Mutating a minibinder against Rhizobium rhizogenes NAD(P)H dehydrogenase (quinone)

The starting design is a helical minibinder of 87 residues, set against NAD(P)H dehydrogenase (quinone) from Rhizobium rhizogenes.

Target sequence: MAKVLVLYYSAYGHIEKMAYAVAEGAKSAGAEVTVKRVPELVPEEVAKASYFKLDQEAPIATPDELAEYDAIIVGAGTRFGTVASQMRNFWDQTGGLWFSGKLVGKVGSVFTSSATQHGGQESTILGFIPTLLHHGMAVVGLPYAFAGQMGTEEVKGGSPYGASTITNGDGSRQPSEIELEAAKYQGAHVAKIAAKLVA

Starting binder sequence: MNFEETRQYAYQAVLDKVAFSMIDDEYIREVRDAVEAVIDRYRAQGVEDDEDLSSEAIMAIVRAAMDVVKARLGMTPEELAHAGPGD

Folding the sequences together gives this model.
Amino acid sequence: MAKVLVLYYSAYGHIEKMAYAVAEGAKSAGAEVTVKRVPELVPEEVAKASYFKLDQEAPIATPDELAEYDAIIVGAGTRFGTVASQMRNFWDQTGGLWFSGKLVGKVGSVFTSSATQHGGQESTILGFIPTLLHHGMAVVGLPYAFAGQMGTEEVKGGSPYGASTITNGDGSRQPSEIELEAAKYQGAHVAKIAAKLVA
Amino acid sequence: MNFEETRQYAYQAVLDKVAFSMIDDEYIREVRDAVEAVIDRYRAQGVEDDEDLSSEAIMAIVRAAMDVVKARLGMTPEELAHAGPGD
């Protein structure tokens, strides 16, 4: 019943994979789920030459459409301890939504990636939450009821603030099964809460 | 964009492809030298420092930096498209 947007930016596909796992989780909880990405800011020639993943199926979102959803789950990679500029720029264009109070009471949630275990996953999520709160959204994290984030057997992403994936120093690591399960759990958790709020 | 703006994009692309801990002074020098070699070729053709570059020139300059990354990582172009720690 709840309408959920998974809104992401991914240059090389790690956050893209996490975004679809979040969407799968939200759908499994009965939500109507849409996956969209934010506009690229890097010039096309540079993106091509830098080997960006150009063939992403998710359509581009507009800021105004955020008002159409009951929940918005935001995902982007970490850049110097904060969200990638593409996601920051998208939200910098939401002043009209703020002025009109269009996001007040909607559910917000965040997920991210980083190159290393301590490379800014938590600072990135925590640093974006104020933007959601400035819009009057109810912020939801990743509960420890998801037991998979409790273990210390391997280097992995995850936090009570939101799911994350570690990409390693050369970016070759893809999201692990546990990291994808965390994303699914967060999506389902957000969807359940949003459904209660719209009932 | 001009030479300097394109340099900035090329260097940022390197940082998107490798974690800080993998980059030492020799790596930085190699990237810089590769980028400047391409820029020098365009200068020799008459391109001015403030001139807006062609798409071909922009791609060549950025690709010079990425060739260093590709060689050091031992990755194919396809592998690089799915490997970016800065995602």

Binder helices 1 and 3 lie along the target stretch from P43 to Y51, and helix 4 also leans on target Y51. Binder D16 touches target Y12 and forms a salt bridge with target R79. The binder's C-terminal tail runs past the target's T167 to G171 loop and ends with D87 among target residues S10 to I15.

Every structure and binding outcome here is a prediction, with no laboratory measurement behind it. Each mutant is made from the running best, initially the starting design, and its mutations carry forward only if it takes that place.

1. Is a colleague right to think that A19->N binds more poorly than the running best? No, predicted binding is comparable. In the loop after helix 1, asparagine keeps alanine's packing and backbone hydrogen bond with target G169 and also reaches target A115. A bond between backbones needs no particular side chain, which may explain the tolerance.

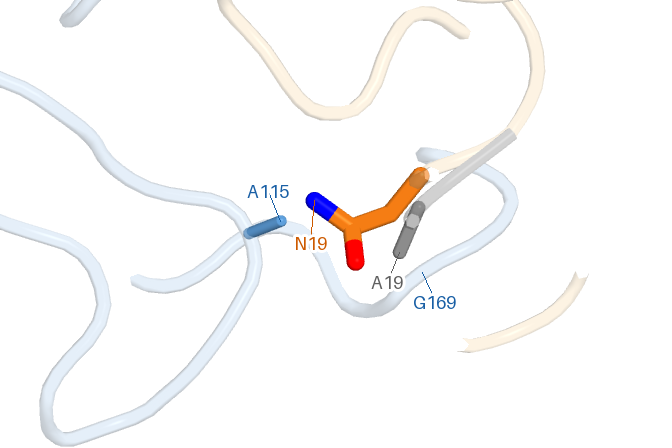
A19->N beside target A115 and G169, with the old side chain gray, the new one orange and target residues blue. The close-ups each come from a single predicted structure, whose polar contacts are dashed; some don't hold up in repeat predictions, and the text doesn't count them.

2. Does binding drop with A13->S? No, it is predicted to hold steady. This helix 1 alanine only grazes target S50, whereas serine hydrogen-bonds to it. The new bond may do little more than repay the cost of taking a hydroxyl out of water.

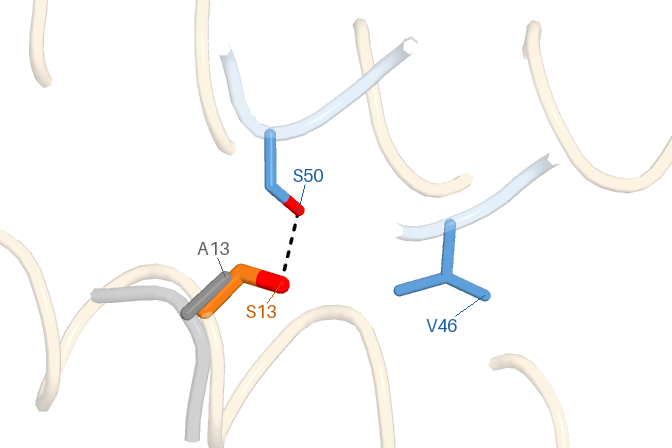
A13->S with target V46 and S50.

3. Would you agree that V62->S makes a better binder? No, it is computed to be about equal. Valine on helix 3 rests against target V46 and A49, and the smaller serine keeps only V46. This position's contact with A49 therefore seems dispensable.

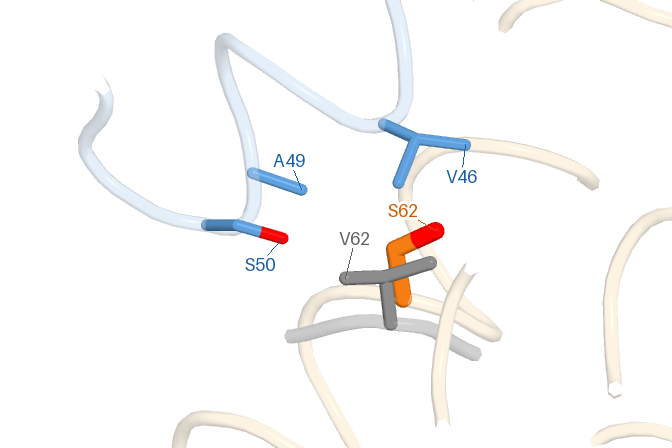
V62->S with target V46, A49 and S50.

4. How do M59->I, M75->L and G86->E together affect binding? The mutant is expected to match the running best. On helix 3, isoleucine keeps methionine's contact with target E45 but loses target A49. In the loops, position 75 leaves target D170 and position 86 gives up its backbone hydrogen bond to target R79. The binder shifts, and fresh contacts, including binder L15 against target F80, may compensate.

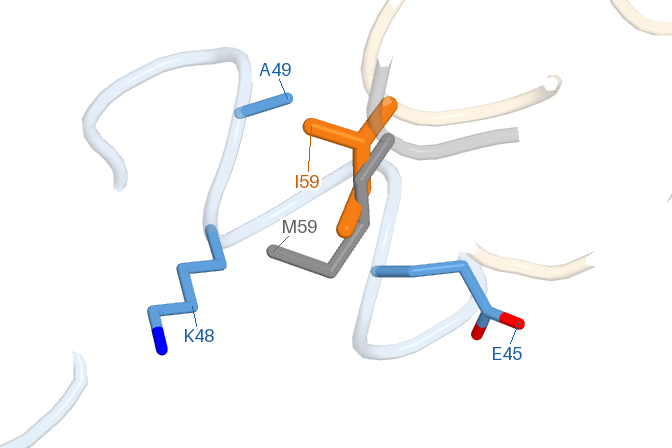
M59->I with target E45, K48 and A49.

5. What is the outcome of K17->H, M59->Y and A81->K? Predicted binding improves, and this mutant becomes the running best. On helix 1, histidine stays against target Y12 but hydrogen-bonds to the backbone of target S50 instead of Y51. Tyrosine at 59 covers target K48 and A49, where methionine met E45 and A49. On helix 4, lysine lies against target Y51, which alanine only brushed. Broader packing by the rings and the long lysine chain plausibly helps, though no single mutation can take the credit.

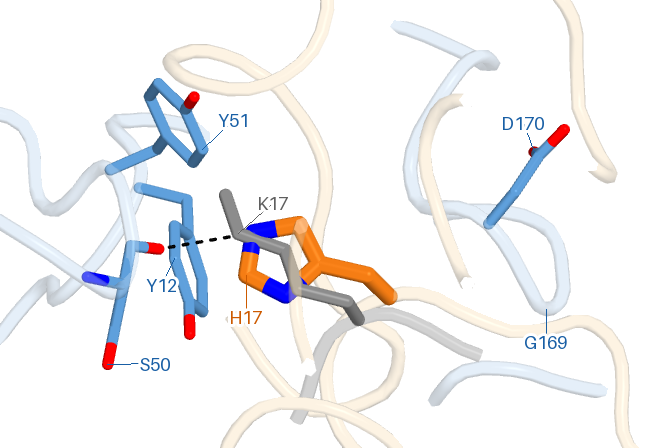
K17->H with target Y12, S50, Y51, G169 and D170.

6. Is L15->A an upgrade? Yes, a predicted upgrade, and it joins the running best. Neither leucine nor alanine at this helix 1 position keeps a lasting contact with the target. A backbone hydrogen bond appears elsewhere, between binder A83 and target G171, but the local contacts do not explain the gain.

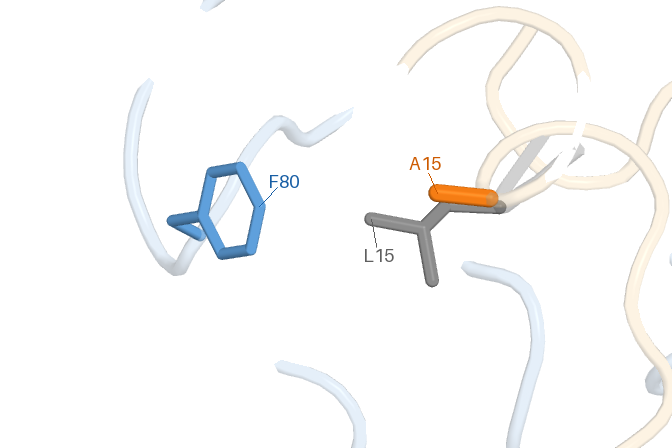
L15->A with target F80.

7. Is it true that D87->L binds more poorly than the running best? No, modelled binding is comparable. The terminal aspartate hydrogen-bonds to target S10 and the target backbone from A11 to I15. Leucine keeps a backbone bond with target A11 and settles against target G77 and R79. The polar network may be worth less than it appears, or new contacts, such as binder Q12 with target R79, may offset its loss.

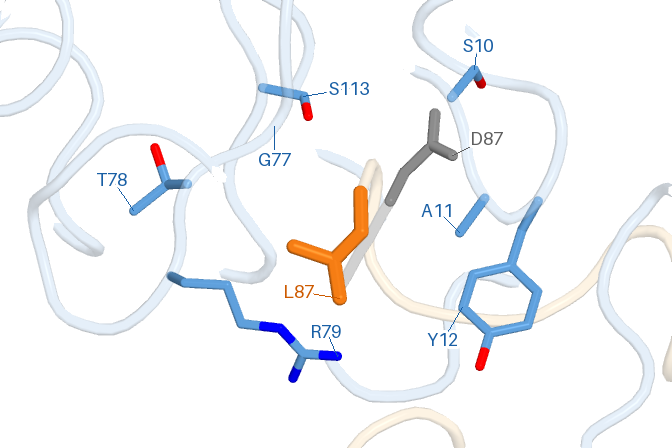
D87->L with target S10, A11, Y12, G77, T78, R79 and S113.

8. Does binding fall with V18->Y, K81->E and P85->W? No, it holds level in the prediction. Loop position 18 still only skims target G169, and position 81 stays against target Y51 despite its reversed charge. In the tail, tryptophan retains target A115 and G169 but loses proline's contacts with T167, D170 and G171. The salt bridge from binder D16 to target R79 also goes, perhaps balanced by new backbone bonds from binder G86 to target T78 and S113.

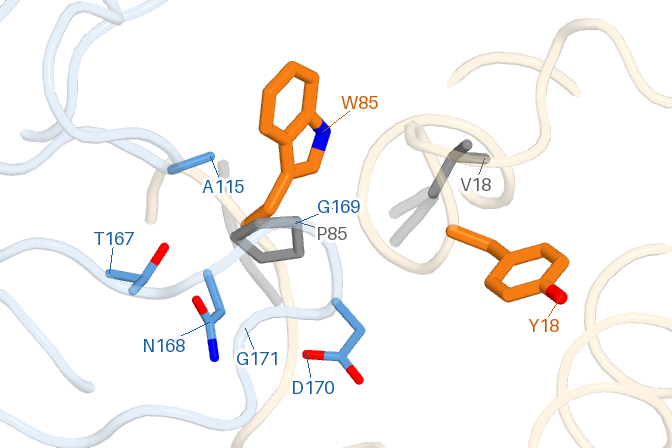
P85->W and V18->Y with target A115, T167, N168, G169, D170 and G171.

9. Would you accept the claim that S55->Y, P85->K and D87->H make a better binder? No, the mutant is predicted to bind worse. Tyrosine on helix 3 touches target E45 as serine did, lysine loses target D170 and G171, and histidine leaves the target's S10 to I15 segment for T78, R79, S114 and A115. Binder P77 and K81 both come off target Y51, so the altered tail may unsettle helix 4, but the mutations' effects cannot be separated.

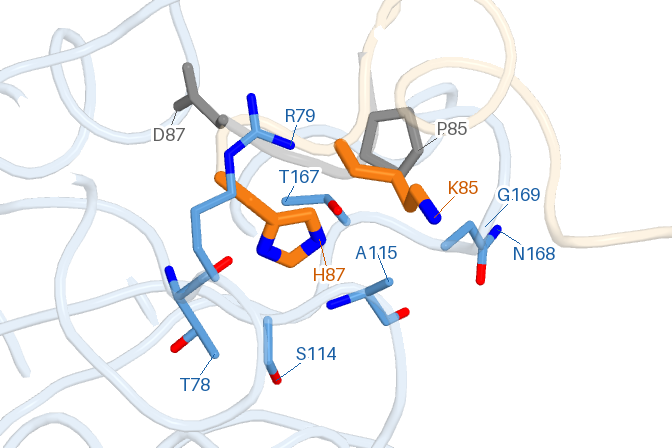
D87->H and P85->K with target T78, R79, S114, A115, T167, N168 and G169.

10. How does P85->A compare with the running best? It is expected to outperform it, and is carried forward. Alanine keeps the backbone hydrogen bond to target T167 and the packing with G169, while shedding target A115, D170 and G171. Lost contacts hardly explain a gain. Possibly the tail sits with less strain once proline's ring is gone.

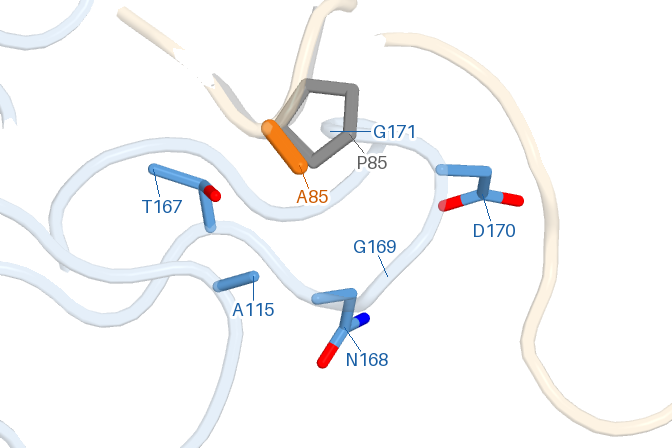
P85->A with target A115, T167, N168, G169, D170 and G171.

11. How would you describe the effect of H17->K, Y59->E and K81->A? Computed binding is impaired. Position 17 still touches target Y12, but glutamate trades target K48 and A49 for the like-charged E45, and alanine scarcely reaches target Y51. Binder R63 also loses its hydrogen bonds to target Y51 and the backbone of K48 and A49. A looser hold on this stretch is a likely cause.

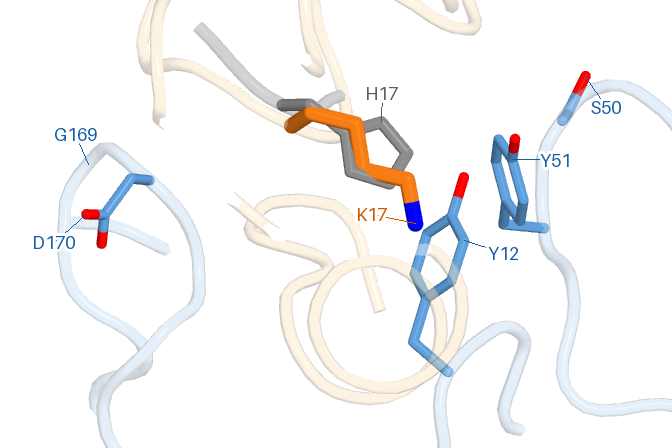
H17->K with target Y12, S50, Y51, G169 and D170.

12. Is the combination of L73->K, A85->T and D87->N an upgrade? Yes, a slight one by prediction, and it becomes the running best. On helix 3, lysine turns leucine's packing against target D170 into a salt bridge, a natural match for an acid. Threonine hydrogen-bonds to target T167 and extends alanine's packing from target G169 to D170 and G171. Asparagine exchanges the aspartate's network for backbone bonds with target T78 and F80. Any of these could supply the small gain.

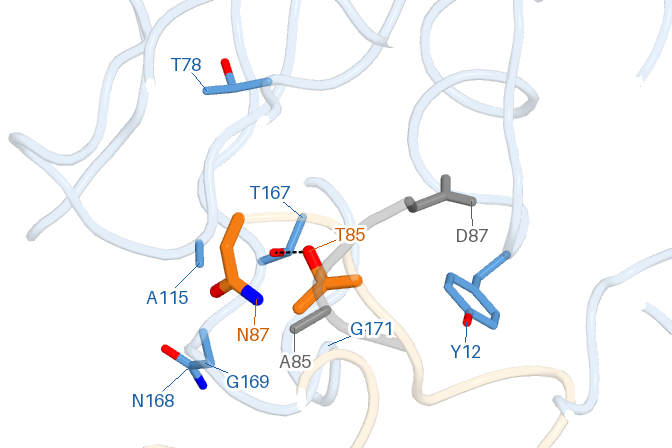
D87->N and A85->T, with the old binder laid onto the new pose, beside target Y12, T78, A115, T167, N168, G169 and G171.

13. Does D16->Y bind more poorly than the running best, as a colleague suspects? Yes, it is predicted to bind far more poorly. The helix 1 aspartate hydrogen-bonds to target Y12 and pairs with the charge of target R79. Tyrosine touches both and hydrogen-bonds to R79, but loses the salt bridge and the bond to Y12. Binder K73 also loses its bridge to target D170. Missing charge and added bulk probably both count.

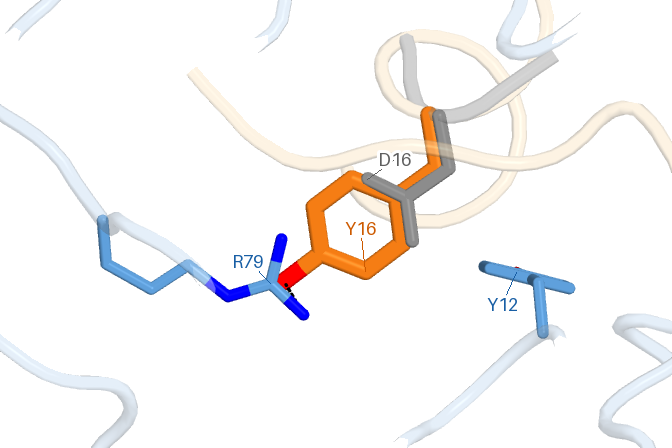
D16->Y with target Y12 and R79.

14. Does binding drop with A19->D, Y59->E and N87->D? Yes, it drops in the model. Position 19 leaves target G169 and brings a negative charge close to target D170, while glutamate at 59 all but loses target K48 and A49. Aspartate at 87 regains its bonds along target S10 to I15, apparently too little to make up for the repulsion and lost packing.

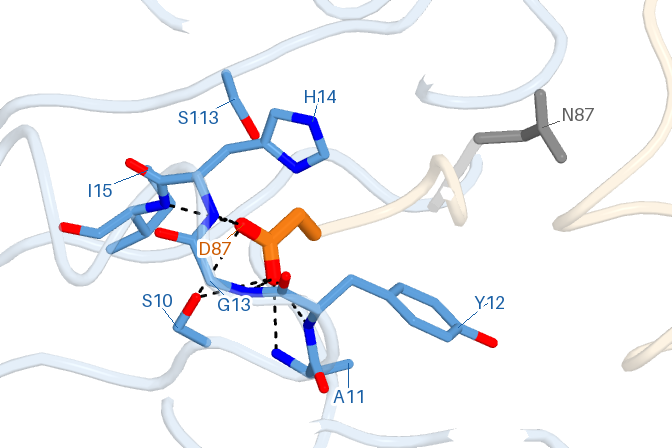
N87->D, with the old binder laid onto the new pose, beside target S10, A11, Y12, G13, H14, I15 and S113.

15. Do you agree that D16->M is a better binder than the running best? No, its predicted binding is worse. Methionine lies against target Y12 and F52, but replaces neither aspartate's hydrogen bond to Y12 nor its salt bridge with target R79. The bridge from binder K73 to target D170 disappears again. Two different uncharged replacements now suggest that this site prefers a short acid.

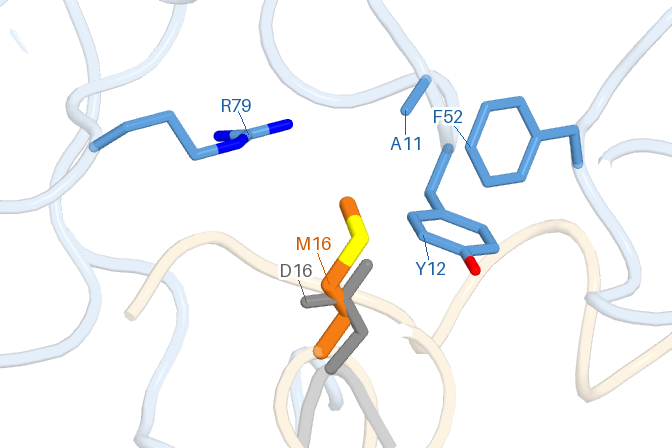
D16->M with target A11, Y12, F52 and R79.

16. How do H17->K, K73->L and A83->S affect the binder? The mutant is expected to underperform the running best. Lysine at 17 meets target Y51 but gives up histidine's contacts with target Y12 and S50. Leucine cannot form the salt bridge with target D170, and tail position 83 remains at the fringe of the interface. The losses at 17 and 73 look the likelier causes, though neither is isolated.

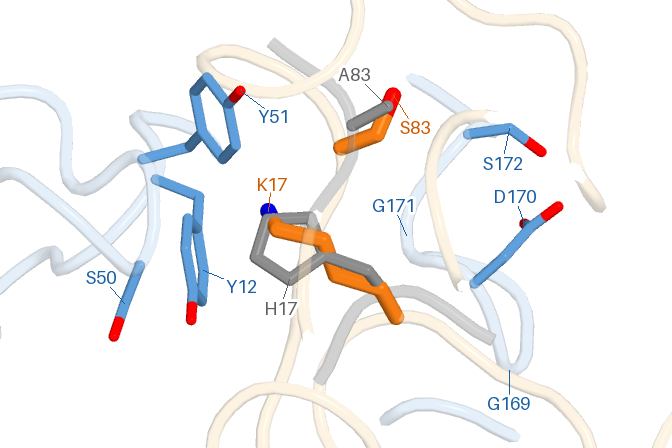
H17->K and A83->S with target Y12, S50, Y51, G169, D170, G171 and S172.

17. What outcome follows from A13->F, V18->A and Y59->E? Predicted binding is impaired. Phenylalanine extends alanine's contact with target S50 to V42, V46 and F52, and position 18 stays marginal. Glutamate at 59 again lets go of target K48 and A49 almost entirely, and binder R63 loses its bond to the target K48 backbone. That recurring pattern points toward position 59, although the bulky phenylalanine may contribute.

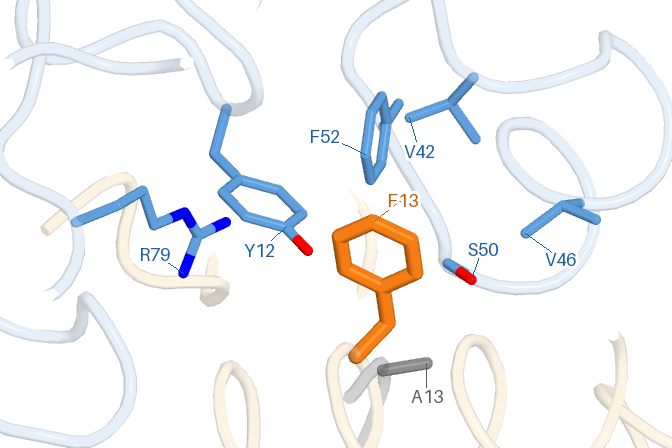
A13->F with target Y12, V42, V46, S50, F52 and R79.

The best design overall is mutant 12, which is predicted to bind far better than the start. It carries L15->A, K17->H, M59->Y, L73->K, A81->K, P85->T and D87->N, and its interface is modelled with confidence.

Final binder sequence: MNFEETRQYAYQAVADHVAFSMIDDEYIREVRDAVEAVIDRYRAQGVEDDEDLSSEAIYAIVRAAMDVVKARKGMTPEELKHAGTGN

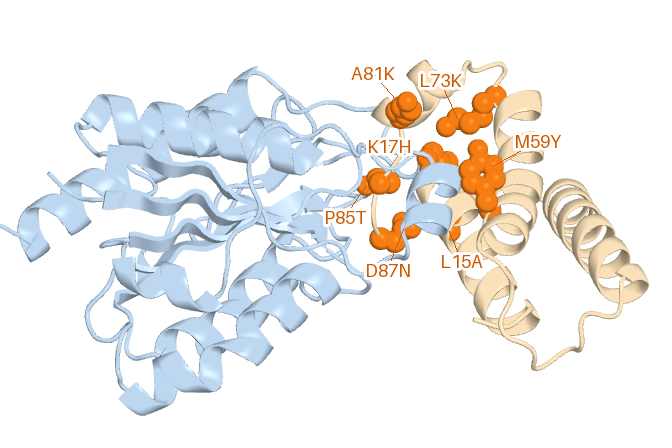
The whole final complex, with the target pale blue, the binder pale orange and side chains that differ from the start as orange spheres.

The predictions favor a binder that covers the target from V42 to Y51 and complements the charges nearby. Binder M1 and Y9 cover target P43 and V46, while binder R63, M66, P77, L80 and K81 gather around target Y51. The clearest preference is for aspartate at binder position 16, facing target Y12 and R79. Combined mutations also support histidine at 17 beside target Y12 and S50, tyrosine at 59 over target K48 and A49, and lysine at 73 opposite target D170.

Alanine is favored over leucine at binder position 15, and a small residue, alanine or perhaps threonine, suits position 85 beside target T167 and G169. Position 87 is more forgiving than its hydrogen bonds suggest. The predictions argue against large uncharged residues at 16 and, less certainly because other mutations came with them, against glutamate at 59, a return to lysine at 17, and an acid at 19 next to target D170.